# Designing a minibinder against plant MinD

The target was the putative septum site-determining protein MinD from Embryophyta.

Target sequence: MISLQPFPNSFNTQKHHHPKNKPKTSTTAIKSLLQYNRKPQLAGDTPRVVVITSGKGGVGKTTTTANVGLSLARLGLSVVAVDADVGLRNLDLLLGLENRVNYTLVEVLNGDCRLDQALVRDKRWSNFELLCISKPRSKLPIGFGGKALVWLVEALKDRQEGCPDFILIDCPAGIDAGFITAITPANEAVLVTTPDITSLRDADRVTGLLECDGIRDIKMIVNRVRTDMIKGEDMMSVLDVQEMLGLALLGVIPEDSEVIRSTNRGFPLVLNKPPTLAGLAFEQAAWRLVEQDSMQAVMMEEEPKKRGWFSFFGG

Starting binder: NEKADVIILNLRVYGLDGTEEQKKEAQEYIELFRENEDELSDEEIVDLYREFYRKRIKRRLLGDDDDD

Predicted complex (target, then binder):
Amino acid sequence: MISLQPFPNSFNTQKHHHPKNKPKTSTTAIKSLLQYNRKPQLAGDTPRVVVITSGKGGVGKTTTTANVGLSLARLGLSVVAVDADVGLRNLDLLLGLENRVNYTLVEVLNGDCRLDQALVRDKRWSNFELLCISKPRSKLPIGFGGKALVWLVEALKDRQEGCPDFILIDCPAGIDAGFITAITPANEAVLVTTPDITSLRDADRVTGLLECDGIRDIKMIVNRVRTDMIKGEDMMSVLDVQEMLGLALLGVIPEDSEVIRSTNRGFPLVLNKPPTLAGLAFEQAAWRLVEQDSMQAVMMEEEPKKRGWFSFFGG
Amino acid sequence: NEKADVIILNLRVYGLDGTEEQKKEAQEYIELFRENEDELSDEEIVDLYREFYRKRIKRRLLGDDDDD
Repeated sequence: MISLQPFPNSFNTQKHHHPKNKPKTSTTAIKSLLQYNRKPQLAGDTPRVVVITSGKGGVGKTTTTANVGLSLARLGLSVVAVDADVGLRNLDLLLGLENRVNYTLVEVLNGDCRLDQALVRDKRWSNFELLCISKPRSKLPIGFGGKALVWLVEALKDRQEGCPDFILIDCPAGIDAGFITAITPANEAVLVTTPDITSLRDADRVTGLLECDGIRDIKMIVNRVRTDMIKGEDMMSVLDVQEMLGLALLGVIPEDSEVIRSTNRGFPLVLNKPPTLAGLAFEQAAWRLVEQDSMQAVMMEEEPKKRGWFSFFGG
Repeated sequence: NEKADVIILNLRVYGLDGTEEQKKEAQEYIELFRENEDELSDEEIVDLYREFYRKRIKRRLLGDDDDD
């Protein structure tokens, strides 16, 4: 279980002229020349708490959470993926972990276990942990809500293993109480949509609610794109989607029949060798998420979201 | 080549909201893939794409390491 054991680079060979006596952080110049095993670090504040949301079910939100999360972990970033979609508990299934979830956040909050006992790891990957809110087909305790997720984020920040780089929250589809609960601790959002008019209408509504709740760093992934249909002059191009929603585009995921196979096998798509089409696209989206940190989002906030007005007029 | 098409589609995302450096690098890779997609194997296409991202992301994640 100790994912950091292989990395502390105490074996690292020293060159001549030991580093200057000015230490910095773990990313510092003391070891920069010898940091072949150095732990990757994000430039900004951690954890980045990102809610993965959608306007409706069936657009690939949970698949996106799993595959983006694992793509981030493969960069050496620590990721905790939280399954907050109580109604459709699929994140553990997609990861092949459904029989390994023994404790959930509910049990942690009840004092039945420690938080580290509810985090699920797997030998197929490193730097990635799953946490489920509750067990399948169980009800949430009365009074469970956003405060529980805020507590979870703070507990993860203070854990002995160190603060995770990312916390990804797989949000229930729609705009009900489960949505409000899931977005409470987040300061970034990734909105998953598909290139059809009904999905875009629902996505626009979710965007408005995220903004009203103070989440201004909203990026989108357009899933289930058919490149043959784009070449065939379909009315719904990715550019059309962006113009309608006015959101920064994180990635474009092609429709890929291997997604269903990945789900049935409990083997995440991005781990396939050779890579699948959607797997490559999820990897690109994860890399872009790293590049578009909070500093770029602040600069974009200086311009009001004028593109939302186009969707309003089209509605 | 479908893998090249997907990679190019996602490289075009930089044209929408990338820095000028990101736009230039992405356009260079788009041209490379378009000019060579019939001659490159799927493995070679994936390796070129990952080299593009690995170089950029490694600098950000590891600070001022080997690239500088």

All structures and outcomes here are computed predictions, and none has been tested in an experiment.

## Helices 1 and 3

For the first variant, Y14E+R50Q+L62F, predicted affinity went down. In binder helix 1, E14 formed a salt bridge with target R288 but put a negative charge beside target E291, which Y14 had hydrogen bonded. In helix 3, Q50 gave up the salt bridge to target E283, and F62 kept target P40 but lost R38. Any of these could have contributed, and the starting binder remained the parent sequence.

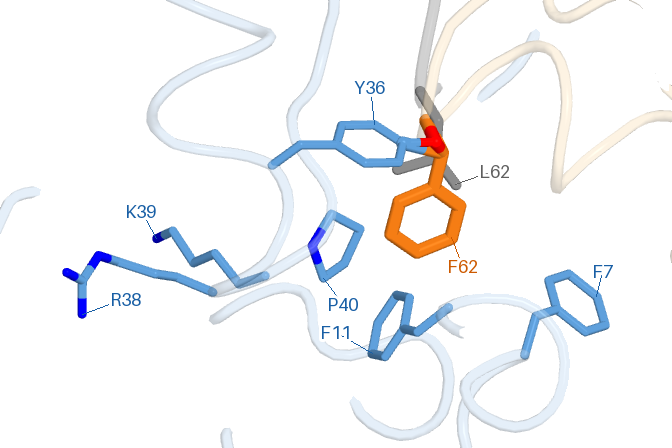
L62F near target R38, K39 and P40, with the old side chain gray, the new one orange and target residues blue. These views use one predicted model apiece and draw its polar contacts as dashes; the discussion ignores those that don't recur across predictions.

With L9F alone, predicted affinity worsened. L9 had rested on target V252, and the larger ring also reached I230 and V238. However, the binder shifted, and its N10, V13 and L16 each lost packing, which may have outweighed the gain.

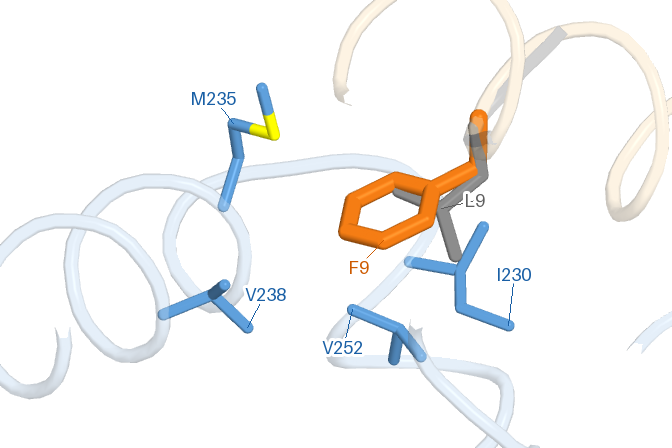
L9F near target I230, V238 and V252, with the old binder laid onto the new pose.

R50Y improved predicted binding over the parent sequence. The arginine had paired with target E283 but also sat near the positive R74. Tyrosine hydrogen bonded to E283 and packed against it, plausibly keeping a useful partner without the repulsion. Binder L9 also gained target I230 and M235 as the pose adjusted. This mutation was carried forward.

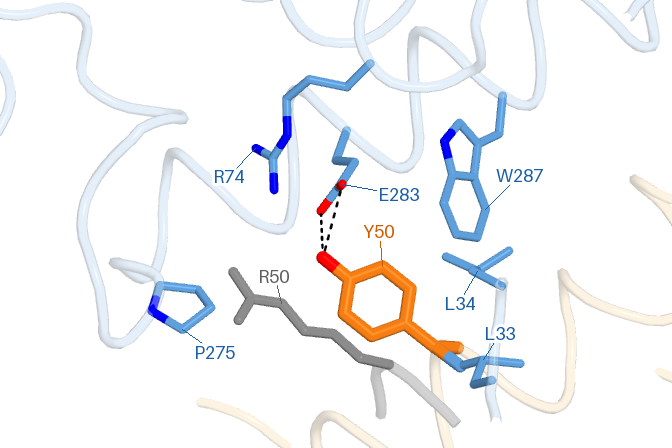
R50Y with target R74, E283 and W287.

For Y14F+E51Q+R60L, the predicted verdict was strongly unfavorable. F14 lacked the hydroxyl that had bonded to target E291. L60 traded a hydrogen bond to the E291 backbone and a salt bridge with target D293 for packing on P40 and W287, while Q51 only grazed the target. Binder K3 also lost its bond to the target P275 backbone, so the cost may have been spread across both helices.

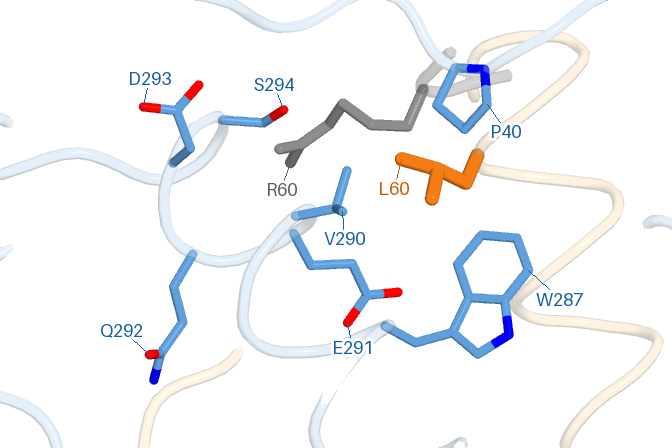
R60L with target P40, W287, E291 and D293.

## Helix 1 and the surface around target V252

When L9F was tried on the R50Y parent sequence, predicted affinity fell sharply. L9 had been nestled against target I230, M235 and V252, but the variant could not be placed reliably. The ring may have been hard to accommodate with these neighbors, though there were no dependable contacts to confirm it.

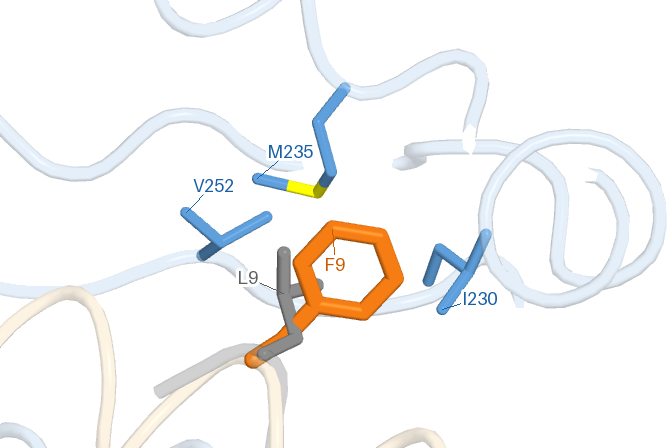
L9F near target I230, M235 and V252, with the variant laid onto the earlier pose.

With E2Q+N10P+D64V, predicted affinity was much worse, and again no convincing binding arrangement emerged. E2 had packed on target L277, N10 had hydrogen bonded to the target V252 backbone, and D64 had no steady partner. Proline lacks the backbone NH that a helix needs, making N10P the natural suspect, although it was not tested alone.

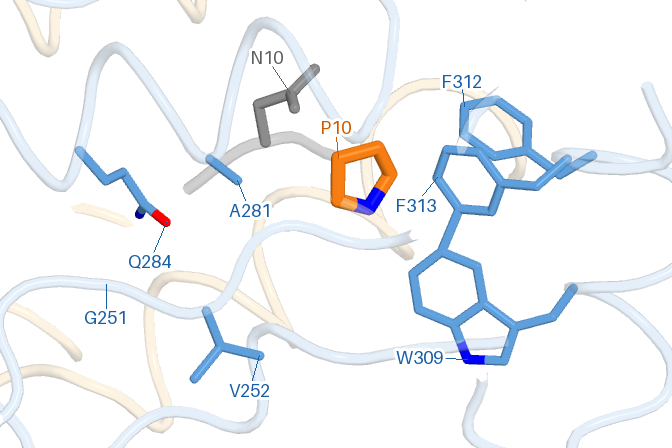
N10P near target V252, A281 and Q284.

K3Y+L9F+N10L bettered the parent sequence in predicted binding. Y3 kept the hydrogen bond to the target P275 backbone and packed on both L277 and L280. F9 occupied the leucine's site against target I230, M235 and V252. L10 gave up the asparagine's bond to V252 but packed on target L280, A281 and Q284.

Since L9F had twice lost on its own, its effect apparently depended on its neighbors. Perhaps the added hydrophobic packing seated helix 1 in a way that suited the ring. All three mutations were kept.

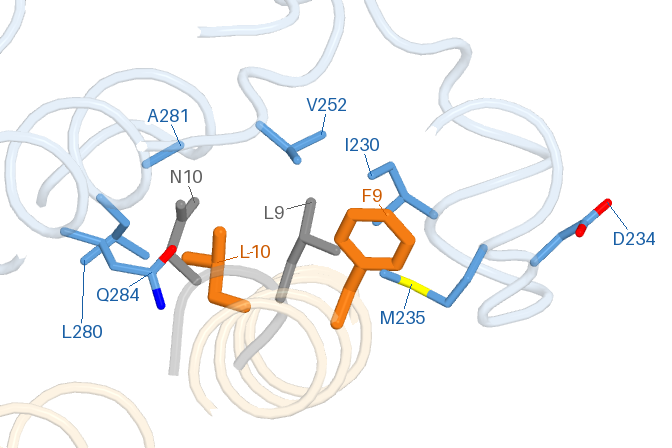
L9F and N10L with target I230, M235, V252, L280, A281 and Q284.

## The far ends of helices 1 and 3

Looking at R12K+Y53Q+L62F, the prediction was favorable. K12 retained the salt bridge to target E233, added a hydrogen bond to its backbone and packed on M235. Q53 lost the tyrosine's contacts with target Q284 but stayed on W287, and F62 lay along the target's R38, K39 and P40 loop. L62F had also appeared in a losing variant, so it could not take the credit by itself. The set became part of the parent sequence.

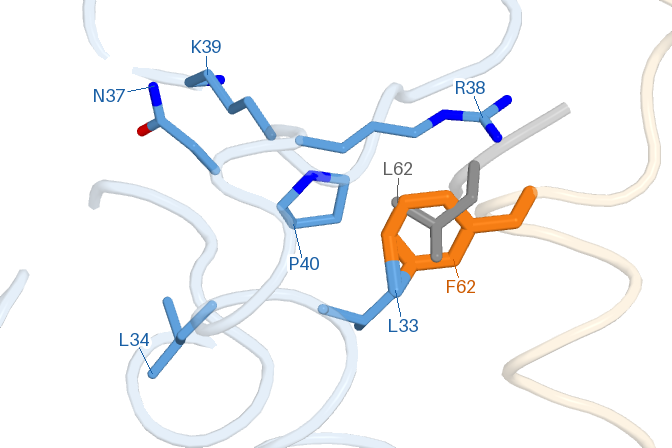
L62F beside target R38, K39 and P40.

For L16M+E44L+F62M, predicted affinity dropped. L16 had covered target M235, V238, L239 and L249, whereas methionine held only M235 and L249. M62 remained at the target loop around P40, and position 44 had no steady contact either way. Binder D17 also let go of target L249. Branched leucine may have filled this hydrophobic patch better than flexible methionine.

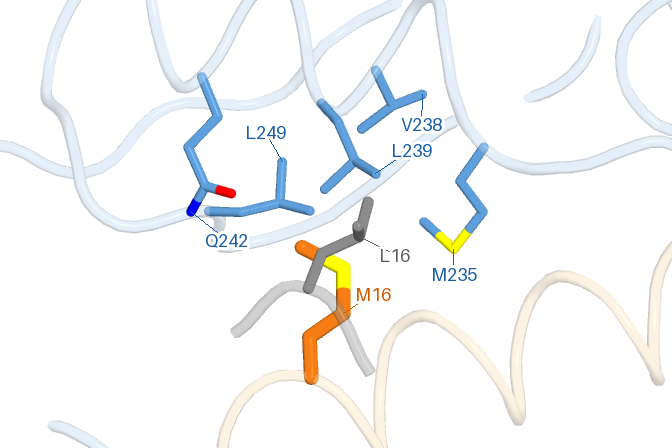
L16M with target M235, V238, L239 and L249.

With A4L+E51V+R60A, predicted affinity improved. Neither position 4 nor 51 made steady target contact before or after, and A60 kept packing on target E291 while losing the arginine's hydrogen bond and its salt bridge to D293. Elsewhere, binder V6 gained target P254, Y14 bonded to E291 and T19 reached M295. The mutated residues' own contacts did not explain the gain, but the arginine was evidently dispensable here. These mutations were carried forward.

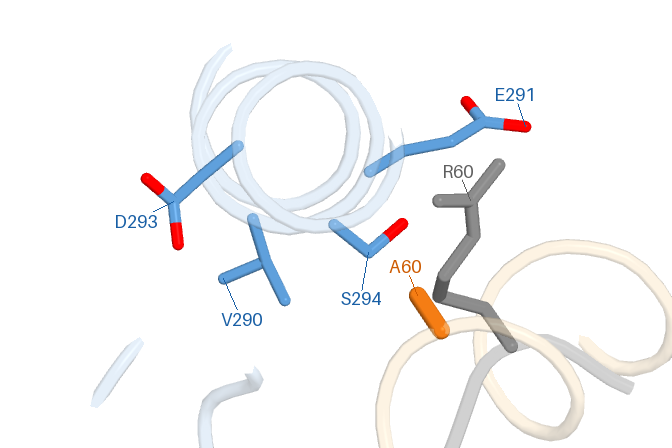
R60A near target E291 and D293.

## The hydrophobic contacts and their polar rim

F9K+Y14K+L61V left predicted binding far below the parent sequence, with no trustworthy placement. F9 had been surrounded by target residues including V225, I230, M235, V238 and V252, a poor setting for a charge. Y14 had packed on target R288, which could repel lysine. L61 had spanned target P40, L75, L77 and V290, a reach that valine might lack. Each mutation was a plausible cause.

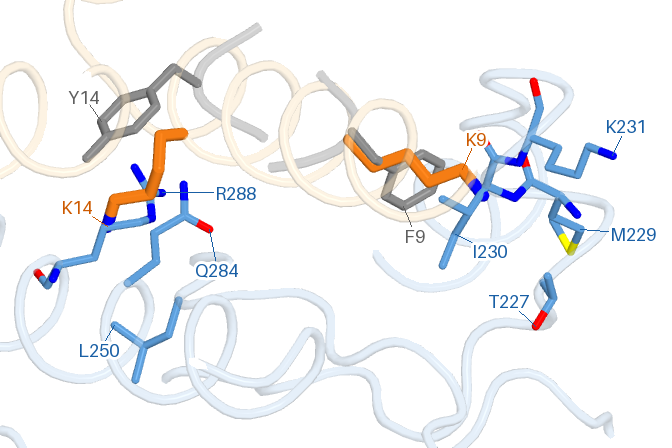
F9K and Y14K near target I230, Q284 and R288, with the variant laid onto the earlier pose.

The predicted verdict on I57N was unfavorable. In helix 3, isoleucine had packed against target L75, W287 and V290, and asparagine retained only W287. A small polar amide was probably a poor match for this greasy surface. The binder also shifted enough for its F9 to lose target V225, E233 and D234.

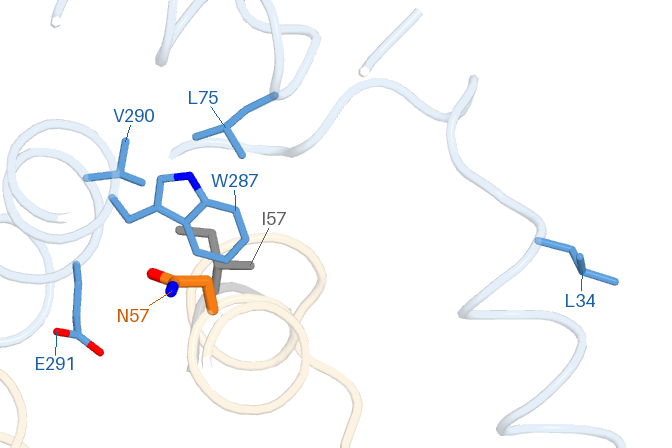
I57N with target L75, W287 and V290.

For T19M+Y50Q+D68I, predicted affinity went down steeply. Y50 had packed on target L280, E283 and W287 and hydrogen bonded to E283, but glutamine only brushed the surface. M19 lost the threonine's contact with target M295, and position 68 had no steady partner in either form. Given the earlier gain from R50Y alone, removing that ring was a likely contributor.

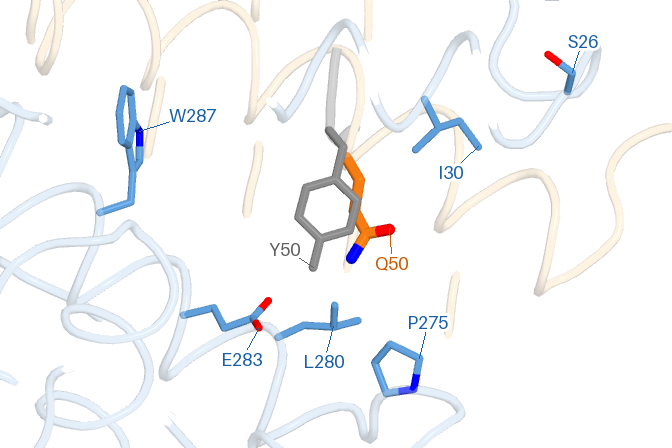
Y50Q near target L280, E283 and W287.

With I57Q, predicted affinity worsened. Like asparagine, glutamine kept target W287 but lost L75 and V290, and binder F9 shed the same contacts. The extra methylene did not restore the packing, suggesting that this site needed a hydrophobic side chain more than extra reach.

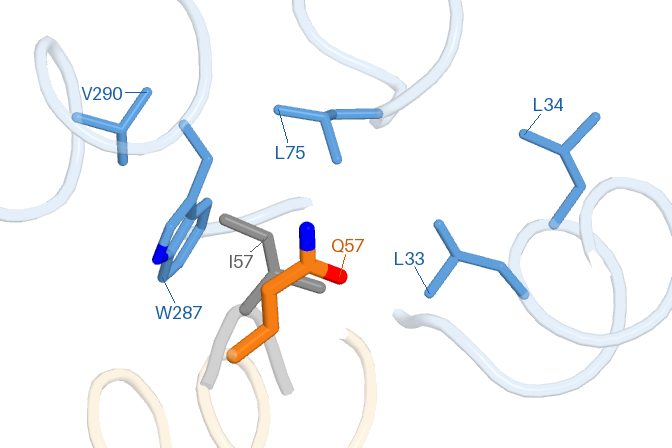
I57Q with target L75, W287 and V290.

Y3V+L16S+R56N weakened predicted binding greatly relative to the parent sequence. V3 kept target L277 but lost L280 and the bond to P275. S16 made no steady contact where leucine had covered target M235, V238 and L249, and N56 lost the arginine's packing on target E291. Shrinking side chains at both ends of helix 1 probably loosened its seating.

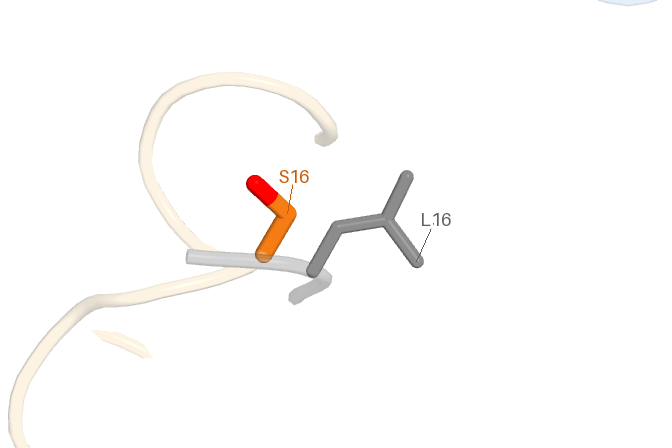
L16S, with the old binder laid onto the new pose and no target residue close enough to draw.

Looking at V6F+R34Y+Y50R, the prediction was strongly unfavorable. F6 kept the valine's partners, target P254 and L277, and added T227, but binder F9 slipped off target I230. In helix 2, Y34 lost the arginine's salt bridge to target E233. R50 regained its salt bridge with target E283 but lacked the tyrosine's packing, consistent with the earlier preference for the ring.

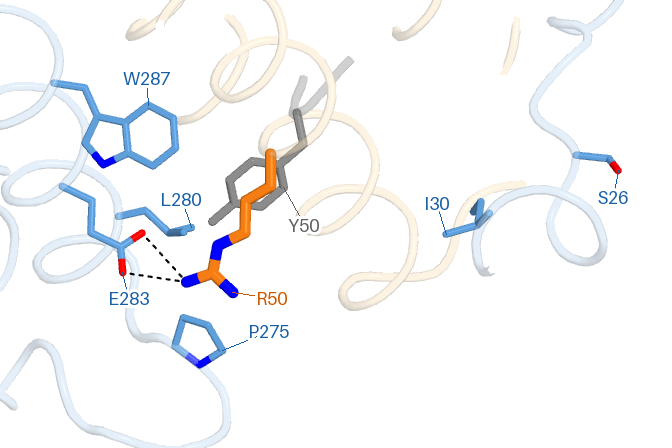
Y50R near target L280, E283 and W287.

For L10T+E43Y+E44I, predicted affinity fell a long way, and the binder adopted a different pose. T10 lost the leucine's hold on target L280, A281 and Q284. Positions 43 and 44 had lacked steady contacts, but Y43 now packed on target V238 and V252, and I44 on P254 and L277. These were surfaces that helix 1 had occupied, so the new hydrophobic patch may have competed with the original binding face.

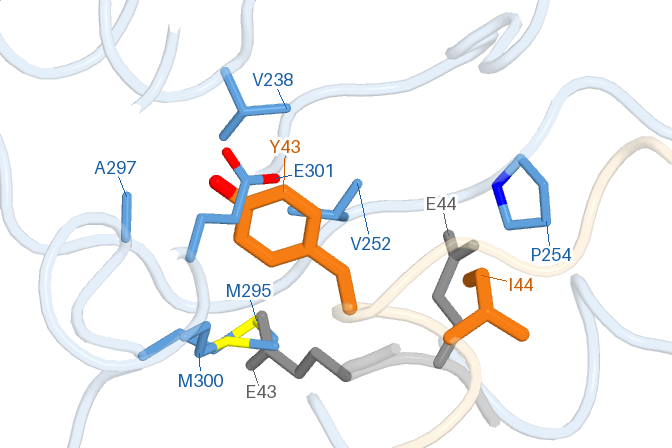
E43Y and E44I near target V238, V252 and P254, with the old binder laid onto the new pose.

## What this target wants from a binder

The best design was the parent sequence established by A4L+E51V+R60A, which also carried R50Y, K3Y+L9F+N10L and R12K+Y53Q+L62F. It was predicted to bind far better than the starting binder, with a confidently modelled interface.

Final binder: NEYLDVIIFLLKVYGLDGTEEQKKEAQEYIELFRENEDELSDEEIVDLYYVFQRKRIKRALFGDDDDD

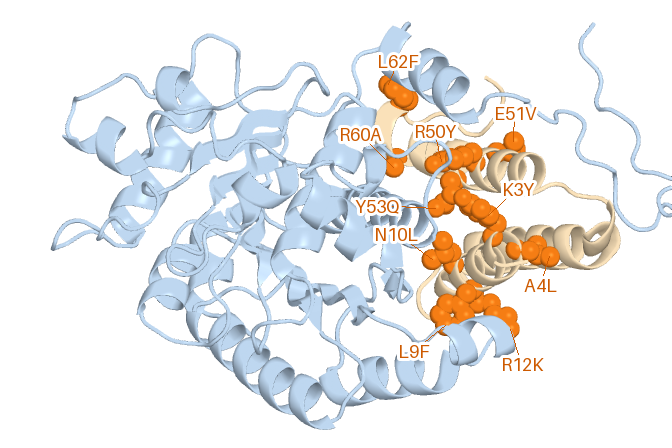
The final complex, with the target pale blue, the binder pale orange and side chains that differ from the start as orange spheres.

The predictions favored a largely hydrophobic face on binder helix 1. Y3, V6 and L10 covered the target surface around L277 and L280, while F9, V13 and L16 covered the patch formed by I230, M235, V238, L249 and V252. Phenylalanine at 9 was favored only when introduced alongside Y3 and L10.

In helix 3, the clearest preferences came from single mutations: tyrosine over arginine at 50, beside target E283, and isoleucine over polar amides at 57, against target L75, W287 and V290. Binder L61 and F62 extended that packing to the target's P40 loop. Around the rim, the best design paired binder K12 and R34 with target E233, Y14 with target E291, and D17 with target R288, although none of these was tested in isolation.

The predictions argued against polar replacements at binder position 57. Less directly, because the mutations came in groups, they also disfavored a charge at 9 or 14, proline at 10, small polar residues at 10 or 16, and a second hydrophobic patch at 43 and 44.